Mutating a minibinder against the thioesterase PaaI

The target is the bacterial acyl-coenzyme A thioesterase PaaI: MKPEGKTIKLFEKDRFATENGAVIEEVDHLYAKCTMPLEARHRNAMGAVMGGAYFTLADFAFAVAANWQEIGTVSLHSDIAYLGAAKGDTLIAEAFCVKNGKTTSYYRVEVKDELGNLAVVVHTTGFRKAK

The starting minibinder is: DPPQTVTIQVVEFDDDGDVVDFRREERVVESDEELRALVDAHEAALGPNAEALFILPNGEVVEPN

This is the structural model for those sequences.
Amino acid sequence: MKPEGKTIKLFEKDRFATENGAVIEEVDHLYAKCTMPLEARHRNAMGAVMGGAYFTLADFAFAVAANWQEIGTVSLHSDIAYLGAAKGDTLIAEAFCVKNGKTTSYYRVEVKDELGNLAVVVHTTGFRKAK
Amino acid sequence: DPPQTVTIQVVEFDDDGDVVDFRREERVVESDEELRALVDAHEAALGPNAEALFILPNGEVVEPN
């Protein structure tokens, strides 16, 4: 359940995510849990978390879930629903596989704060080359 | 059976396995029978270089027969 050093190294160069504070907390078969401590750079002038910060973490969690056991899955399509504002200081994203097909897959990513408020849901269609 | 909106995603790829098209549409179905007919018709029309996903409003994916 804890990510091994090999898994951490696999994603450490996803710098758009990791330099914005994304961290892998947990992995399992077609599953990942990732966190992002919130800082001023994630917030707009009004103090609200920017939509891009939510999506960056959600996309990172998807990539980890889909690729930590076998590399080859990329995002083909994502939709994001902004359900509410995070009120805590840390975002927590969990990626769940809904379907893992031969060339496509479908994931649900839930983003909450550490207080349990559900802020965002992303649904992502993954693509992997059949070969 | 209340009406529900089914999201249909179709991916087409070339002979090398690379994606060449992606389509997304929504269709309203008014029964489980209509849902199954929609799924079966799309699956029957797919070529060897295409795949479809049928997604229900609750986020579940309809499995092919």

Every structure and outcome here reflects a computer's prediction of the interface, not a laboratory measurement.

The first design makes the binder mutation V61Y, which is predicted to leave binding about the same. The loop valine rests against the target's V98, K99 and Y106, whereas tyrosine concentrates on K99 and hydrogen bonds to it. The trade appears even, and the starting sequence remains the baseline.

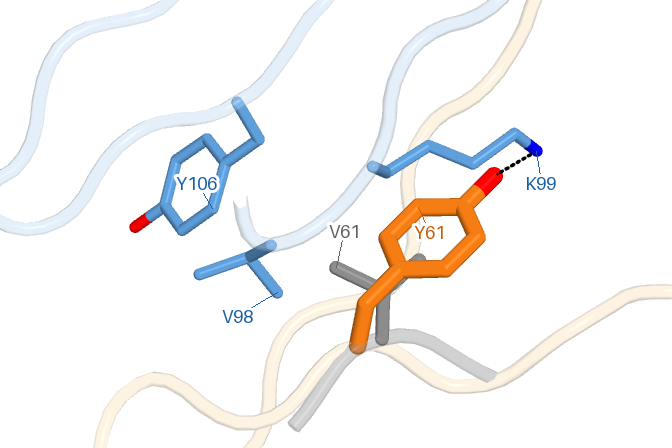
V61Y, with the old side chain gray, the new one orange, and target residues V98, K99 and Y106 blue. Only one of the repeated predictions is pictured each time, with dashes for its possible hydrogen bonds; the discussion ignores those that don't recur across predictions.

Next come the loop mutations D16Q and P64W, with no real change in predicted binding. Glutamine gives up a backbone hydrogen bond to target K129, and tryptophan finds no steady partner. Elsewhere, binder R24 meets target H77, while binder E63 loses its salt bridge to target K99. Neither mutation is kept.

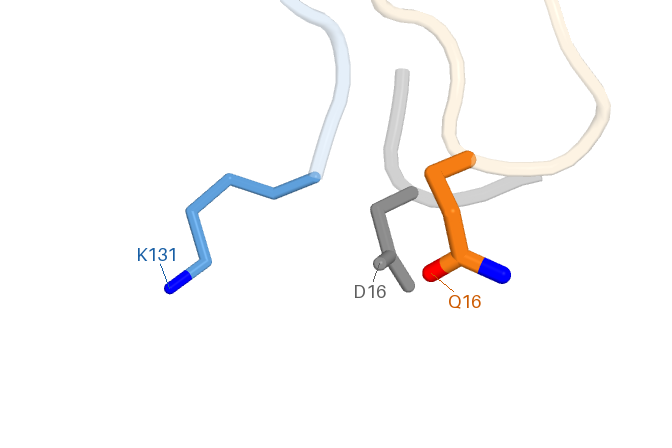
D16Q beside target K131.

Pairing F13H with E51R also leaves expected binding level. Histidine on the first strand reaches target F127, while arginine on the third leans on target T103 without glutamate's hydrogen bonds to T103 and T104. A gain may offset a loss, and the baseline stays.

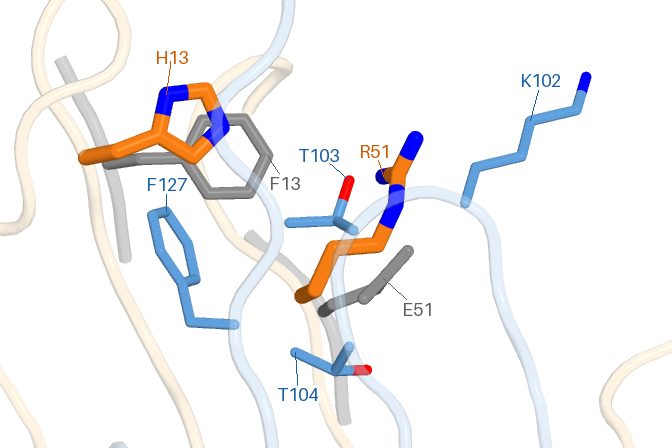
E51R and F13H with target K102, T103, T104 and F127.

G59H is predicted to boost binding. The loop glycine only grazes the target, but histidine hydrogen bonds to target Y106 and lies against H123. A polar ring probably suits these aromatic neighbours, filling space that glycine leaves empty. This design becomes the baseline.

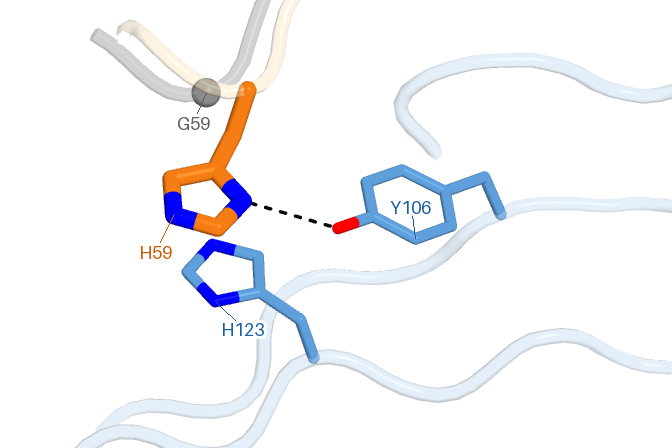
G59H with target Y106 and H123.

Together, F22H and V61I are predicted to diminish binding and are dropped. Position 22, on the second strand, still touches target L76 and H77, and position 61 still touches target K99 and Y106. Histidine may be too polar beside leucine, but the contacts do not explain the loss.

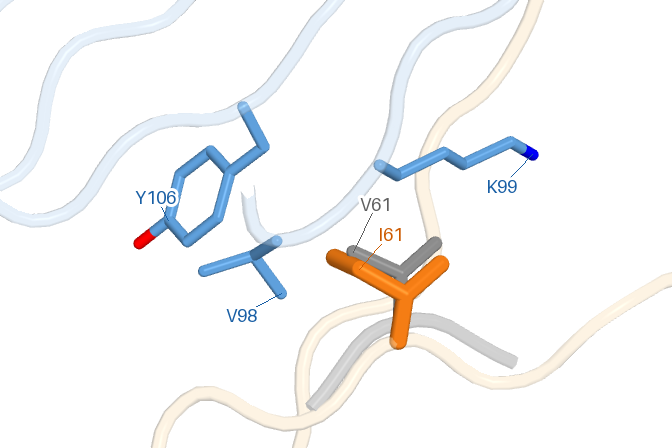
V61I with target V98, K99 and Y106.

D18E makes little difference to predicted binding and is set aside. Either acid forms a salt bridge from this loop to target K129, suggesting that the extra length matters little by itself.

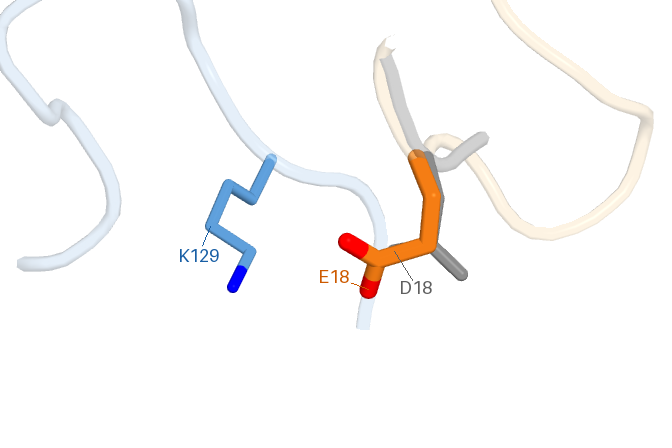
D18E beside target K129.

Combining Q9E, D18E, V19L and H42I brings a predicted boost in binding. On the first strand, E9 keeps the hydrogen bond to target T125 and now nestles against it. E18 adds packing to its salt bridge with target K129, L19 covers target L76 and F127 as valine did, and helix residue 42 has no steady target contact. Closer packing may be the reason, though no single mutation can take the credit. All four enter the baseline.

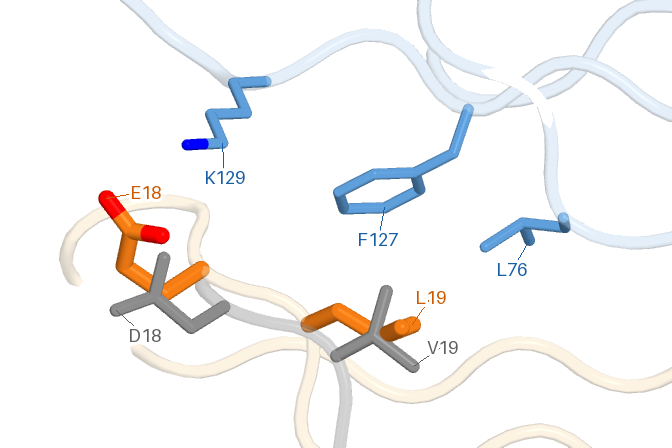
V19L and D18E with target L76, F127 and K129.

With R24N, binding is predicted to diminish. Arginine stretches from the second strand to lie against target H77, which asparagine scarcely reaches. Length seems to matter here, so R24 stays.

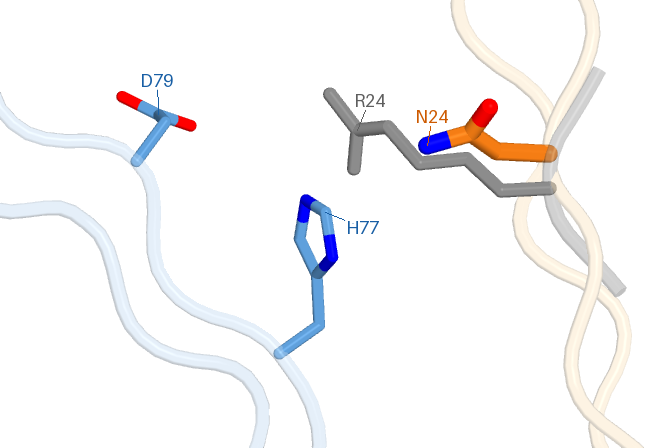
R24N with target H77 and D79.

A design carrying G17V, E51Q, E63W and P64Y is predicted to diminish binding sharply. V17 gains loop contacts with target K129 and A130, and Y64 finds none that last. Q51 holds target T104 but lets go of T103, while W63 touches target K99 without a salt bridge. Removing two acids near a lysine-rich stretch is a plausible cause, and the set is discarded.

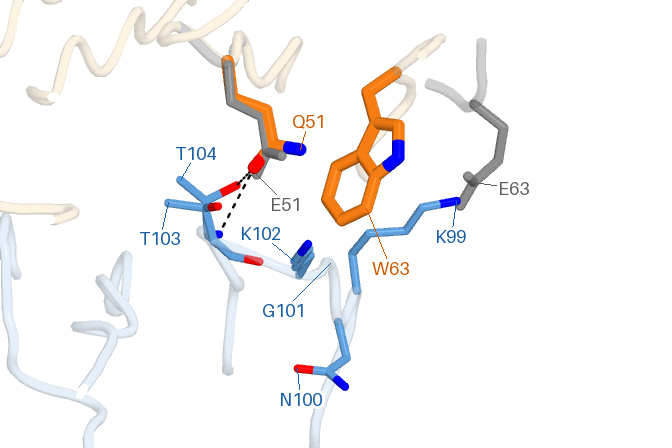
E51Q and E63W with the target stretch from K99 to T104.

L19V, R24E, L53V and E63R together are expected to diminish binding greatly, and none is kept. The binder cannot be placed reliably, so its new contacts are unknown. The mutations shorten two hydrophobic side chains and reverse two charges, including the acid paired with target K99, where arginine could be repelled.

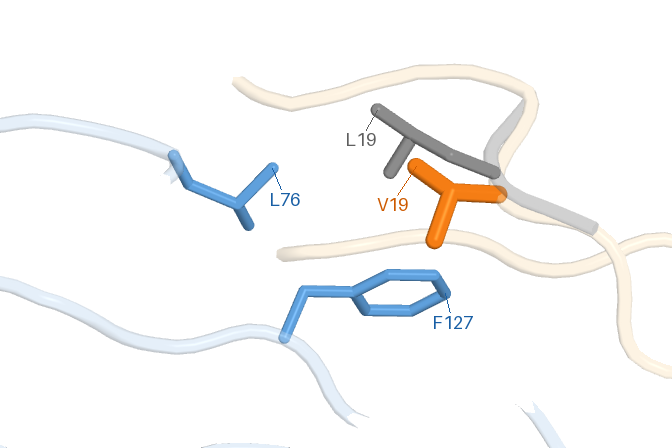
L19V laid onto the baseline's pose, with target L76 and F127.

On its own, I55K is predicted to diminish binding severely. The third-strand isoleucine sits against target Y106. Lysine keeps that contact and adds a hydrogen bond to target T125, but binder E18 loses target K129 and binder E51 loses a hydrogen bond to target T104. A charge in this hydrophobic spot may unsettle the wider interface, so isoleucine remains.

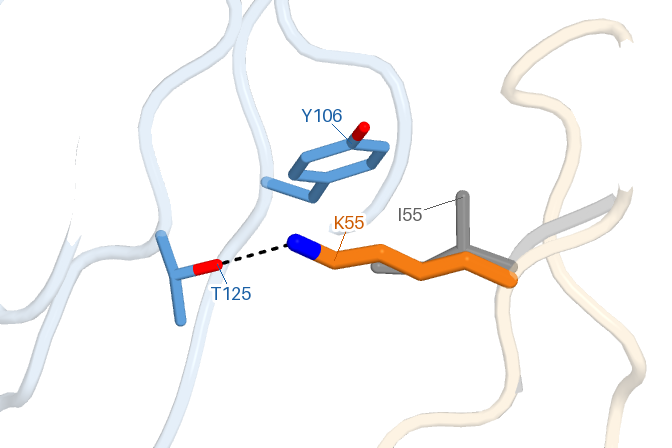
I55K with target Y106 and T125.

Predicted binding holds steady with D40N. Neither side chain at this helix position engages the target, and the baseline is unchanged.

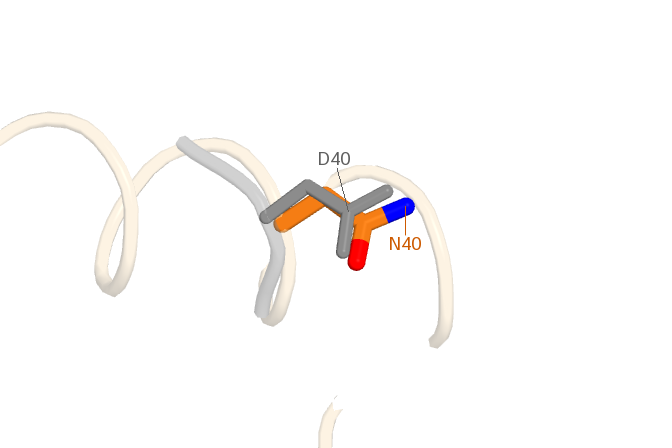
D40N, with no target residue close enough to draw.

E51Y with E63M is predicted to diminish binding heavily and is rejected. No dependable pose emerges. In the baseline, E51 hydrogen bonds to target T103 and T104 and E63 pairs with target K99, roles that uncharged replacements probably fill poorly.

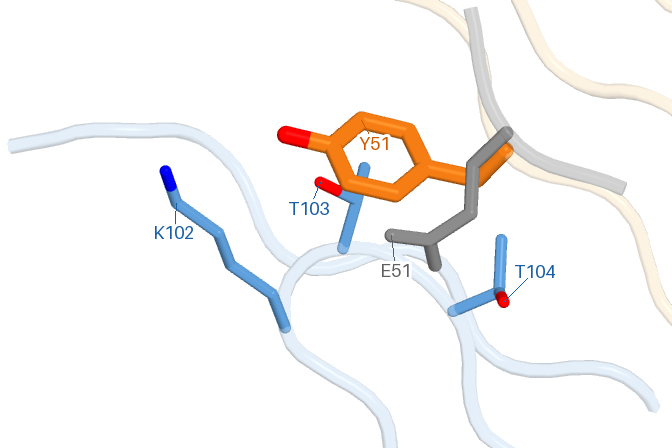
E51Y laid onto the baseline's pose, with target K102, T103 and T104.

For F13Y plus R36Q, the prediction is a boost in binding. Tyrosine keeps phenylalanine's contact with target T103 and exchanges F127 for A130, while helix position 36 stays off the interface. Binder E51 gains a backbone hydrogen bond to target K102, although binder L19 slips away from target L76. A better fit along the target's K102 loop may be responsible, but the mutations are not tested separately. Both join the baseline.

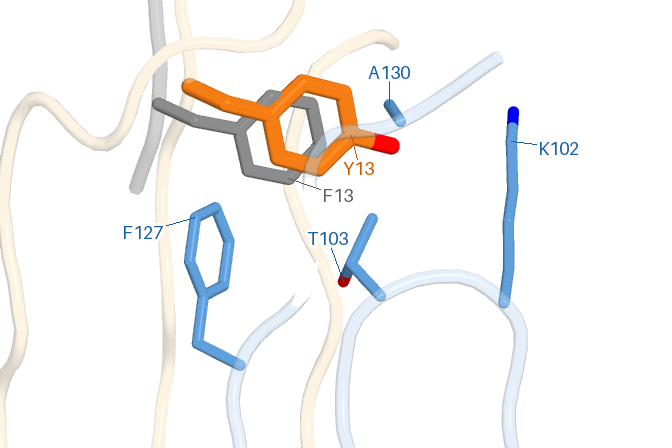
F13Y with target K102, T103, F127 and A130.

The combination of V11I, Y13F, R24I and P64V is predicted to diminish binding markedly. I11 adds target L76 to its contacts, but F13 loses target A130, I24 cannot make arginine's hydrogen bond to target H77, and binder E51 releases target K102. Position 64 remains unengaged. The lost polar contacts may outweigh the added packing, and the baseline stands.

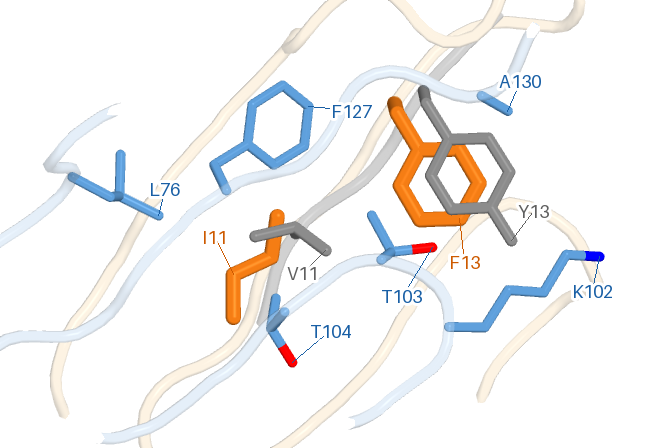
V11I and Y13F with target L76, K102, T103, T104, F127 and A130.

E60S is expected to diminish binding and is not kept. The loop glutamate has no steady target partner, and serine merely brushes target V98. Binder E51 loses a hydrogen bond to target T104, but the local contacts offer no clear explanation.

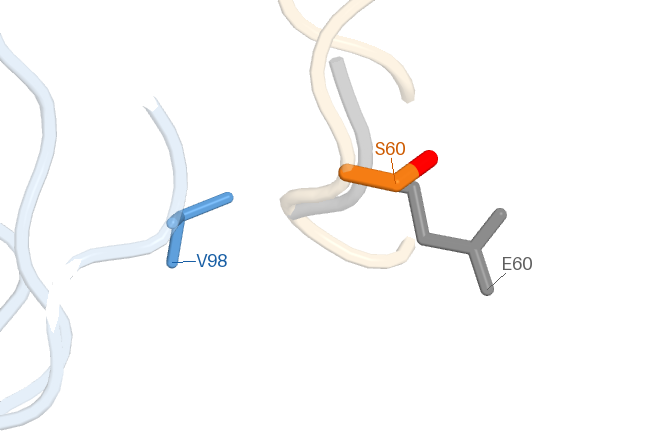
E60S beside target V98.

When E51Y is paired with H59N, predicted binding diminishes steeply, and no trustworthy pose is found. By now the baseline's E51 hydrogen bonds along target K102 to T104, and its H59 to target Y106 and H123. Disturbing both anchors is probably too much, although their shares cannot be separated. Both mutations are dropped.

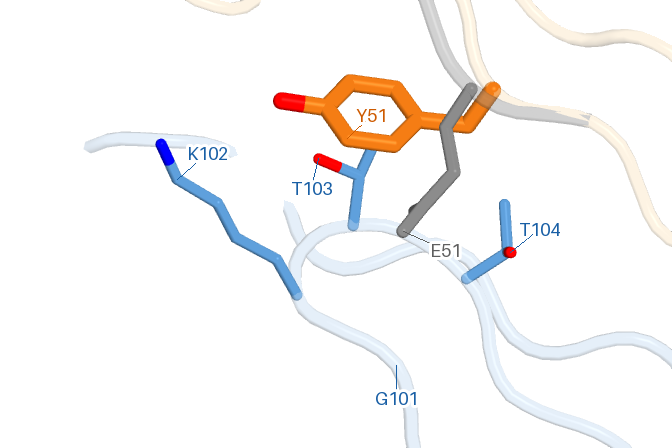
E51Y with target G101, K102, T103 and T104.

V28I and E30Q are predicted to have little effect on binding. These positions, on the second strand and in a loop, make no steady target contact before or after, and neither mutation is adopted.

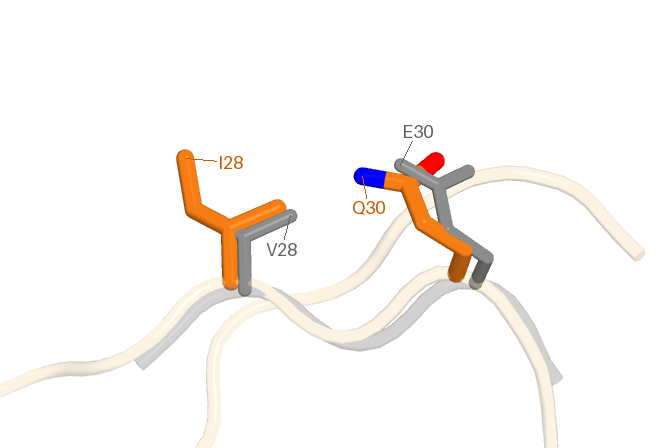
V28I and E30Q, with no target residue close enough to draw.

L35A with F54Y is predicted to diminish binding substantially. Neither the helix position nor the third-strand position holds the target directly, yet binder E63 loses its packing and salt bridge with target K99. The mutations may disturb the binder's own core and so shift its binding face. They are not kept.

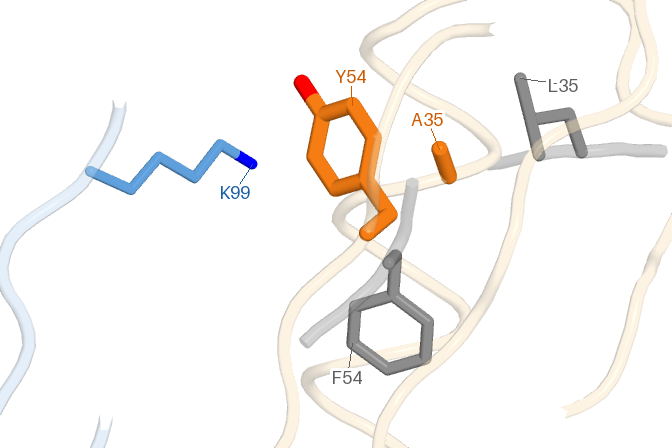
F54Y and L35A with target K99.

The best design overall carries Q9E, F13Y, D18E, V19L, R36Q, H42I and G59H. Its modelled interface is confident, and it is predicted to bind far better than the start.

Its sequence is: DPPQTVTIEVVEYDDDGELVDFRREERVVESDEELQALVDAIEAALGPNAEALFILPNHEVVEPN

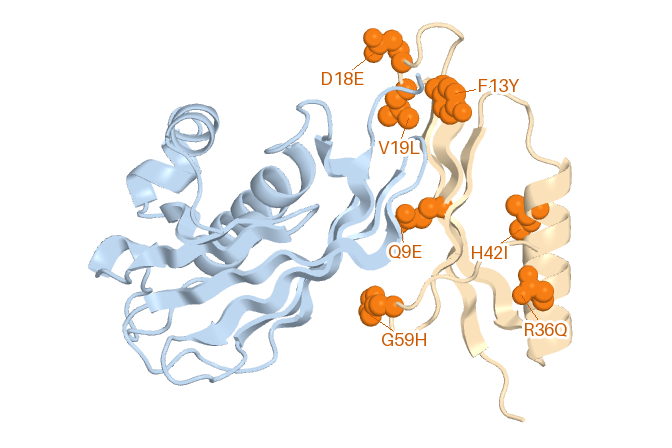
The final complex, with the target pale blue, the binder pale orange, and side chains that differ from the start as orange spheres.

The predictions favor a binder that offers acids to this target's lysines and threonines: E51 for the target's K102 to T104 stretch, E63 for K99, E18 for K129 and E9 for T125. They also favor side chains that both pack and hydrogen bond, with H59 at target Y106 and H123 and the long R24 at target H77.

Between these, the favored surface is hydrophobic or aromatic. Binder V11 and L19 cover target F127, F22 meets target L76 and H77, Y13 meets target T103 and A130, I55 lies on target Y106, and L53 and V61 rest against target K99. The predictions argue against lysine at binder position 55, asparagine at 24, serine at 60, and replacing E51 together with E63 or H59. Even residues that never hold the target, such as the L35 and F54 pair, appear best left intact.